# Substitutions in a minibinder against an SseB N-terminal domain protein

The target is the SseB protein N-terminal domain-containing protein from *Malonomonas rubra*.

Target sequence: MATKLDEALALGAKDPKAQPLYYDLFLNSLFFIPVIEEKTAENDETKNDVNEDDGSLPLLVQANGNEYLMLFDTIKRLQDWADDSVKYAALPGHAVTEMSLPNLYWALNYGTEHQKMFEPKEIAWLKEIVRQTKDASEEQEKQEEPNQQDTE

Starting binder sequence: SEPGKAIRIYQKYFDLMRKYIKEGDYEKVEEAYEEGIRELEKFVKEKNSEELANIAPQLKRVLKKLFENRGKN

Predicted complex (target, then binder):
């Protein structure tokens, strides 16, 4: 079943003017990221959804000298790729973008007809967009307040 | 699936090693580590899968790190 993200990806492939809508949707979508246990986790490890502070780290796939972070926009897609026992973290696209280590690739919805590979240059561009969006929000807050508080 | 099975093999031996570390049985930690590496490599070879060959390095690295730190704190 195609998701809204799949539809936006397909539209951007046909019409470059639609690509900003895809990236905006990506940054505001939730992604499921396979993780593996690196340290002794605390009790109550019955869920597949774990915090990164649990001693978990993202599963990275090495190919041709590159490392890929696996991203899935639905739990079913993750489980189809790995299986239903694999643990995962759930993060919005902007958080994945901010937290991604330099030089990683991303493989979105790998194994489906809707997969997309992100290269480090594209990811760096997305990191800049996220940073600029935060700066614009902070600047708007300043413009709404300063003149009202200048009273002596 | 093949990625899921590789992760399950890893998890089995990670859990065994953690158990034996808690018990202080470092001979069994080493045995579990070596068998975990062997089983992962055997599975990758049996499937002759580039995808599995690409996943296994991280899994082996984590087992190796746990083994190297087995007597620490």
């Amino acid at each position: 079943m195609a998701t809204k993200l799949d539809e936006a990806l397909a539209l951007g492939a046909k019409d470059p003017k639609a690509q900003p809508l895809y990236y905006d949707l990506f940054l505001n979508s939730l992604f499921f990221i396979p993780v593996i246990e690196e340290k002794t986790a605390e009790n109550d490890e019955t869920k597949n959804d774990v915090n990164e502070d649990d001693g978990s780290l993202p599963l990275l796939v090495q190919a041709n000298g590159n490392e890929y972070l696996m991203l899935f926009d639905t739990i079913k897609r993750l489980q189809d790729w790995a299986d239903d026992s694999v643990k995962y973290a759930a993060l919005p696209g902007h958080a994945v973008t901010e937290m991604s280590l330099p030089n990683l690739y991303w493989a979105l919805n790998y194994g489906t007809e809707h997969q997309k590979m992100f290269e480090p240059k594209e990811i760096a561009w997305l990191k800049e967009i996220v940073r600029q969006t935060k700066d614009a929000s902070e600047e708007q807050e300043k413009q709404e307040e300063p003149n009202q508080q200048d009273t002596e | 699936s093949e990625p899921g099975k590789a992760i399950r093999i890893y998890q089995k031996y990670f859990d065994l090693m953690r158990k034996y570390i808690k018990e202080g049985d470092y001979e069994k930690v080493e045995e579990a580590y070596e068998e975990g590496i062997r089983e992962l490599e055997k599975f990758v070879k049996e499937k002759n899968s580039e995808e599995l060959a690409n996943i296994a390095p991280q899994l082996k690295r984590v087992l190796k790190k746990l083994f190297e730190n087995r007597g620490k704190n």

All structures and effects on binding described here are predicted by computation, and none is measured.

## Y10F

What does removing the hydroxyl from binder Y10, in helix 1, do?

Predicted binding is reduced. Neither this variant nor the starting design can be placed reliably on the target, so contacts offer no explanation. The starting design remains the baseline.

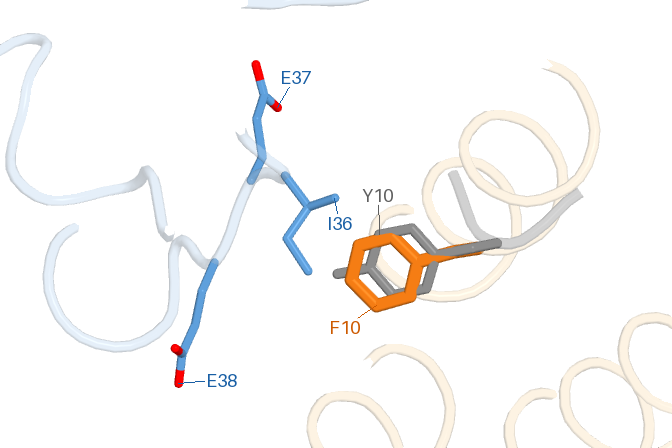
Y10F near target I36, E37 and E38, with the old side chain gray, the new one orange and target residues blue. Dashes in these pictures mark polar contacts in a single prediction; the discussion ignores those that don't recur across predictions.

## Y10S

How does a small, polar serine fare at the same position?

Y10S is computed to be unfavorable. The binding mode stays uncertain, but neither a ring alone nor a hydroxyl alone seems to replace tyrosine.

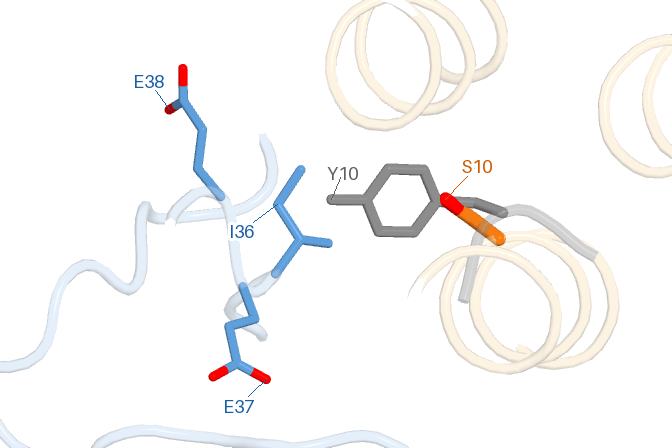
Y10S beside target I36, E37 and E38.

## G4M

What happens when binder G4, in helix 1, becomes a long, flexible methionine?

The substitution is expected to hurt. Without a dependable model of either complex, the cause is unclear.

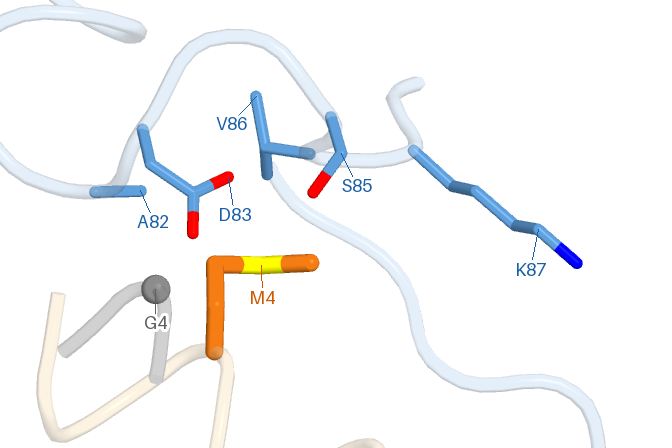
G4M with target A82, D83, S85, V86 and K87.

## G4A

What if G4 gains only a methyl group?

G4A is also predicted to be deleterious, although alanine usually suits a helix better than glycine. The binder's placement is still unresolved.

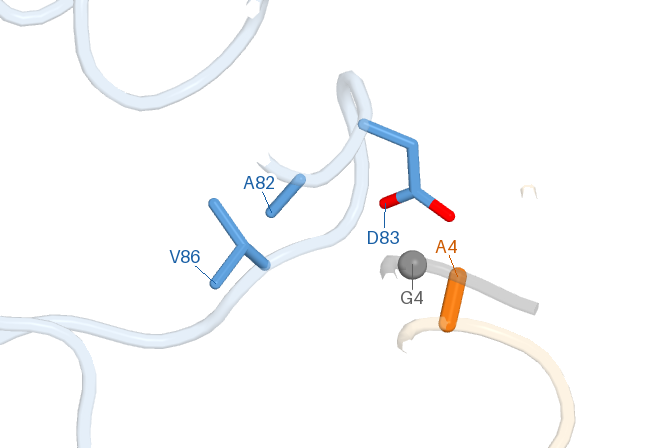
G4A near target A82, D83 and V86.

## G4V

How does a branched valine compare with that glycine?

It reduces predicted binding, again with no reliable placement. Side chains of different sizes and shapes all fall short, suggesting that this position favors having none.

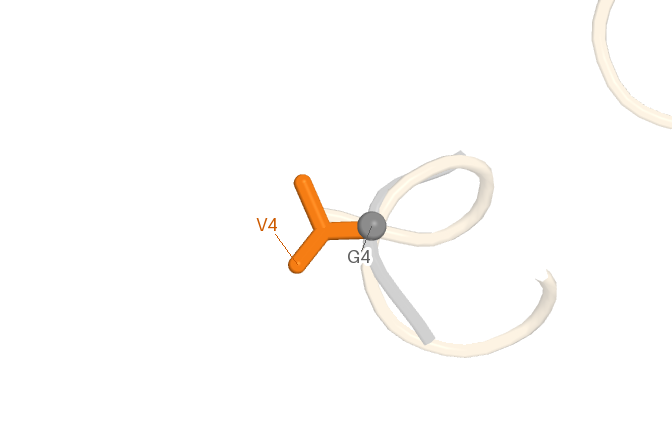
G4V, with the old binder superimposed on the new pose and no target residue near enough to draw.

## Q58H

What follows from replacing binder Q58, in helix 3, with histidine?

Predicted binding is greatly improved. The binder now takes a well-defined position, with H58 resting against target I36, L59 and L60 and hydrogen bonding to the L60 backbone. The flat ring, with its polar nitrogens, plausibly suits a hydrophobic patch beside exposed backbone. This variant becomes the baseline.

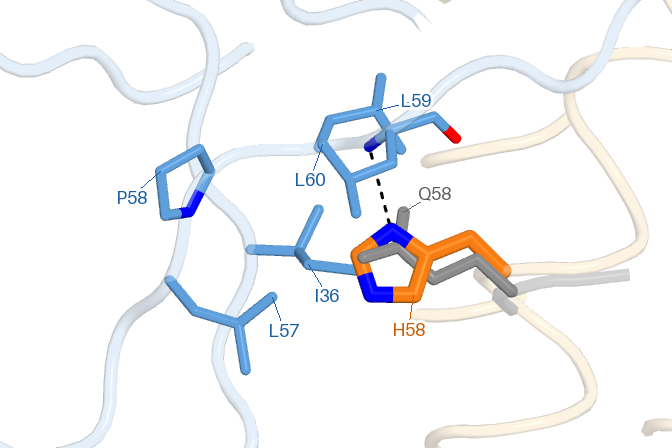
Q58H among target I36, L57, P58, L59 and L60.

## A56L

What is the effect of enlarging binder A56, in helix 3, to leucine?

A56L is computed to be strongly unfavorable. A56 makes no lasting contact with the target, yet the variant loses its defined binding mode. The extra bulk may disturb packing between the binder's own helices.

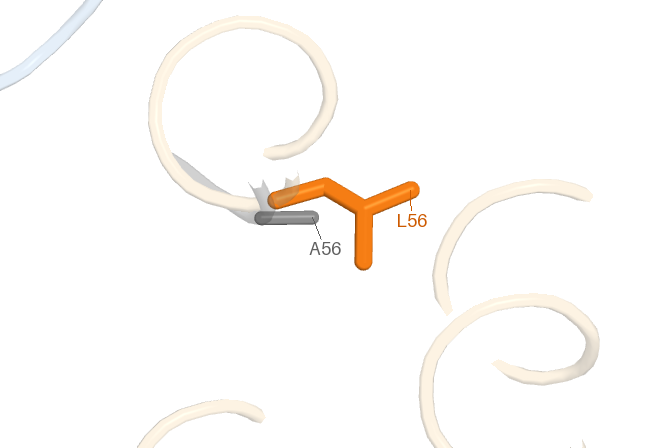
A56L overlaid on the earlier design's pose, with no target residue close enough to show.

## N54W

How does tryptophan fare in place of binder N54, in helix 3?

It is expected to hurt badly. N54 lies against target Q62 and A63, and its backbone hydrogen bonds to that of Q62. With tryptophan the complex becomes uncertain, perhaps because the large ring keeps the backbones apart.

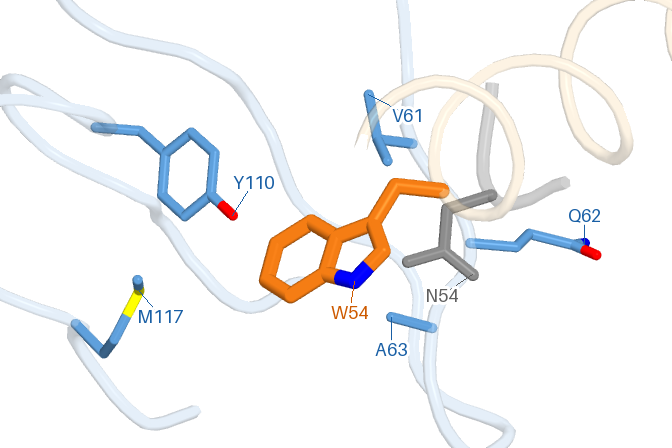
N54W with target V61, Q62, A63, Y110 and M117.

## I55V+R61Q+F67Y+N73Y

What comes of combining I55V, R61Q and F67Y in helix 3 with N73Y at the binder's tail?

The combination is predicted to be beneficial. Binder I55 touches target V61 and W81, while the smaller V55 keeps only W81 in this model. R61Q trades a salt bridge with target E67 for a glancing contact with target Q62. Binder position 67 has no persistent target contact before or after. Y73 rests on target T40, where N73 only grazes T40 and E42.

No single substitution can be credited, and all four pass into the baseline.

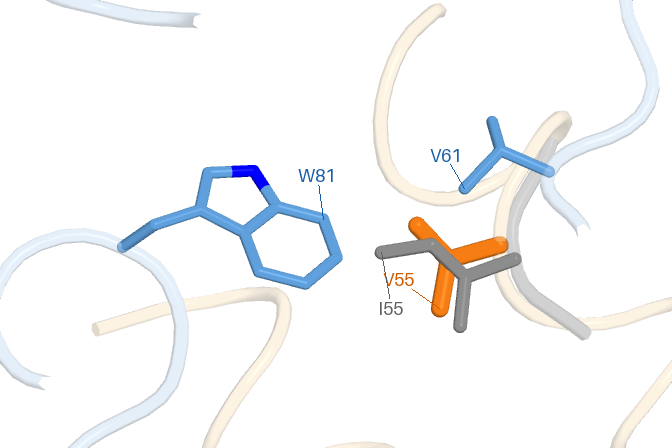
I55V beside target V61 and W81.

## F14I+E51D+N54E+L59V

How does the binder respond to F14I in helix 1 together with E51D, N54E and L59V in helix 3?

Predicted binding is sharply reduced. In the baseline, binder F14 lies against target E37 and E38, E51 hydrogen bonds to target W81, N54 meets target Q62 and A63, and binder L59 touches target I36 and L59. The variant has no trustworthy placement. Lost reach or the added negative charge could be responsible, but the effects cannot be separated.

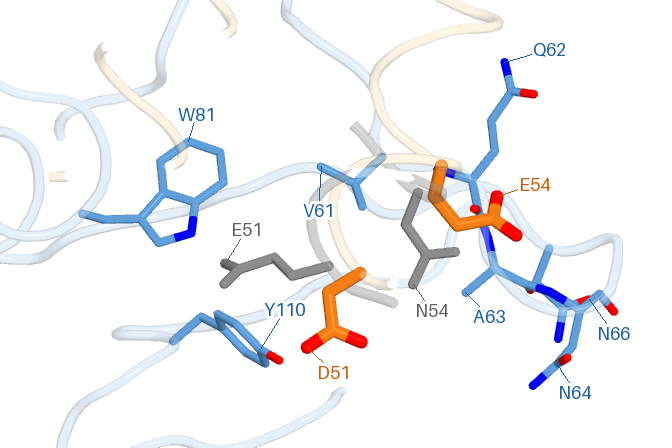
N54E and E51D overlaid on the earlier design's pose, near target residues including Q62, A63, W81 and Y110.

## S1P

What does proline do in place of S1, at the binder's N-terminus?

S1P is computed to be unfavorable. Serine hydrogen bonds to the backbone of target W81, whereas proline only brushes target D80, W81 and A82. Losing that polar link is the likely cost.

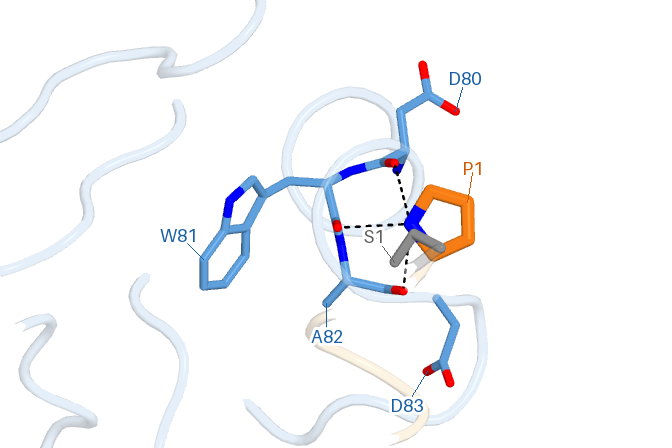
S1P near target D80, W81, A82 and D83.

## S1I+P3F+E51D+L59I

What happens when S1I at the terminus and P3F in helix 1 join E51D and L59I in helix 3?

The set is predicted to be highly deleterious. Binder S1, P3 and E51 all engage target W81 in the baseline, and binder L59 meets target I36 and L59. The variant cannot be positioned with confidence. Disruption around W81 is a plausible cause. E51D appears in both unfavorable combinations but is never tested alone.

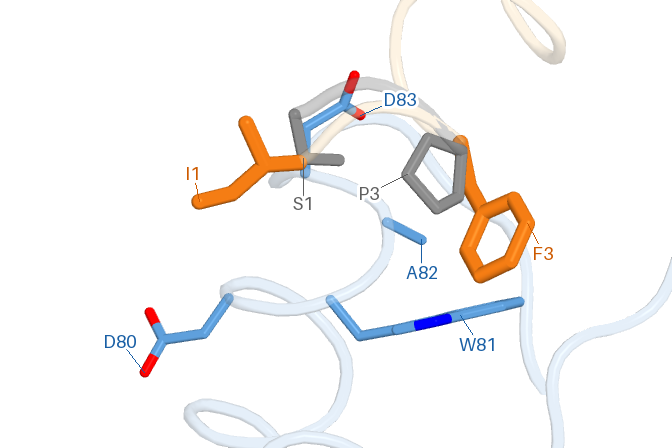
P3F and S1I overlaid on the earlier design's pose, with target D80, W81, A82 and D83.

## G4L

How does the present baseline take leucine at binder position 4?

G4L is expected to hurt severely. The G4 backbone hydrogen bonds to that of target A82, and with leucine no clear binding mode remains. Such a close approach may leave no room for a side chain, which would also fit the methionine, alanine and valine results.

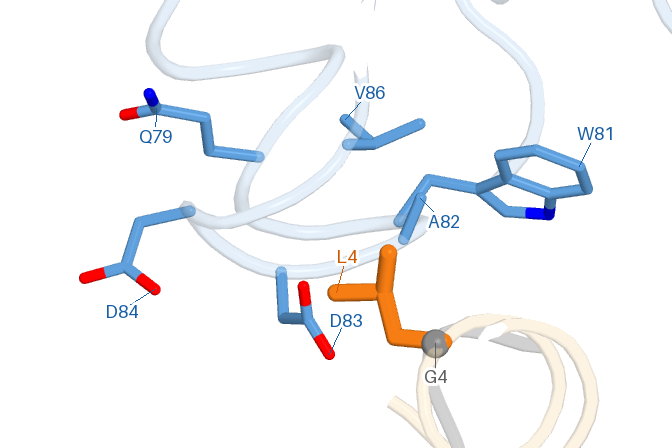
G4L overlaid on the earlier design's pose, near target residues including W81, A82, D83 and V86.

## H58Q

What if binder H58 now returns to glutamine?

Predicted binding is reduced. Q58 still touches target I36, L59 and L60, keeps the hydrogen bond to the L60 backbone and adds one to the backbone of target P58, but contact with target L57 disappears. The fit of a rigid ring may matter more than an extra hydrogen bond, and H58 stays.

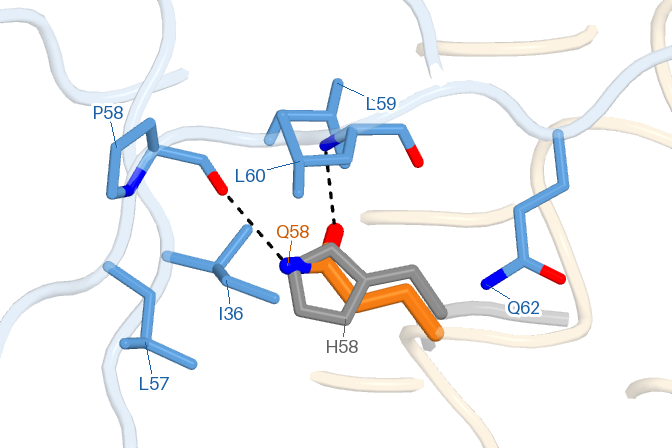
H58Q among target I36, L57, P58, L59, L60 and Q62.

## E51L

What results from swapping binder E51, in helix 3, for nonpolar leucine?

E51L is predicted to be roughly neutral. The hydrogen bond to target W81 gives way to faint contact with W81 and Y110, so that bond appears dispensable. The baseline keeps E51.

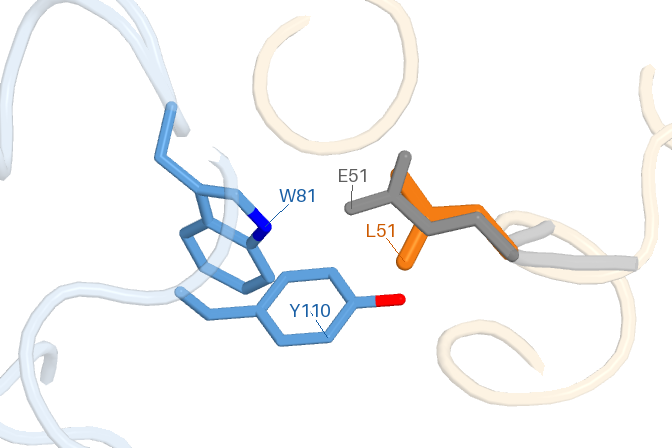
E51L beside target W81 and Y110.

## A6L

What is the effect of enlarging binder A6, in helix 1, to leucine?

A6L is expected to help, and it joins the baseline. Neither residue touches the target consistently, so contacts do not explain the gain. Better packing within the binder is one possibility.

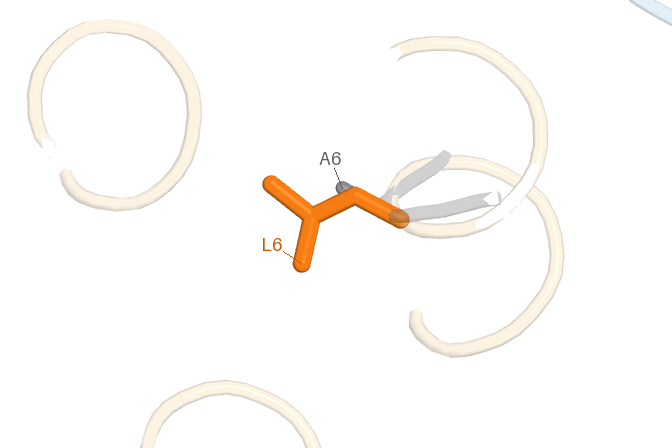
A6L, with no target residue near enough to draw.

## Y10N

How does asparagine compare with tyrosine at binder position 10?

Y10N is computed to be very unfavorable. Y10 lies against target I36 and hydrogen bonds to the backbone of target E37, while N10 merely skims I36. Binder Q11 also loses its hydrogen bond to E37, although binder I7 gains contact with target L59. Together with Y10F and Y10S, this suggests that the site needs both the ring and the hydroxyl at its tip.

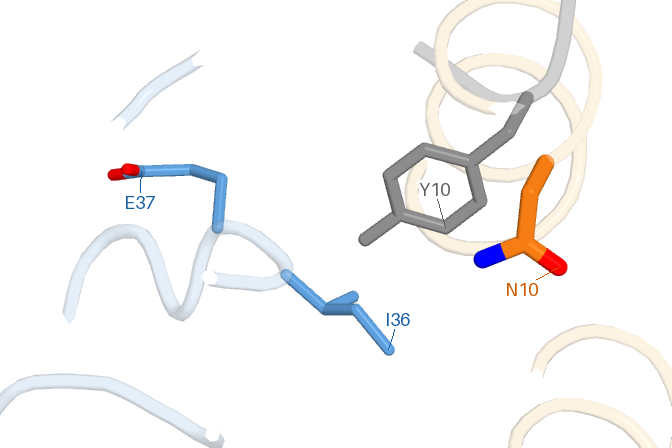
Y10N near target I36 and E37.

## The final design

The best design overall is A6L+I55V+Q58H+R61Q+F67Y+N73Y, with a confidently modelled interface and far better predicted binding than the start.

Final sequence: SEPGKLIRIYQKYFDLMRKYIKEGDYEKVEEAYEEGIRELEKFVKEKNSEELANVAPHLKQVLKKLYENRGKY

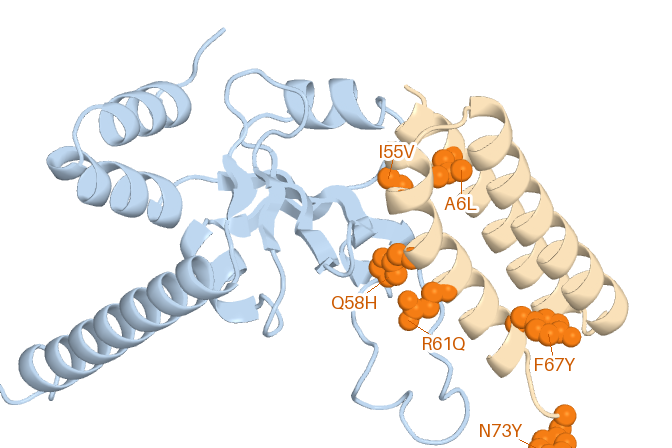
The whole final complex, with the target pale blue, the binder pale orange and side chains that differ from the start as orange spheres.

## What the target wants from a binder

The predictions favor rings that can also hydrogen bond to backbone around target I36: histidine at binder position 58, reaching target L60, and tyrosine at position 10, reaching target E37. Where the backbones meet, they favor glycine at binder position 4 and asparagine over bulky tryptophan at 54. Serine is preferred to proline at position 1.

In the final model, binder P3 and V55 cover target W81, and binder I7, F14 and L59 add further packing. Binder R8, R18 and K65 form salt bridges with target D83, E37 and E38, respectively. These contacts suggest nonpolar side chains flanked by positive charges, though none of these positions is tested alone. Position 51 accepts glutamate or leucine.

The predictions argue against adding any side chain at position 4, replacing Y10, or changing several of the residues around target W81 together. Away from the interface, bulk needs judging site by site: leucine is favored at binder position 6 and strongly disfavored at 56.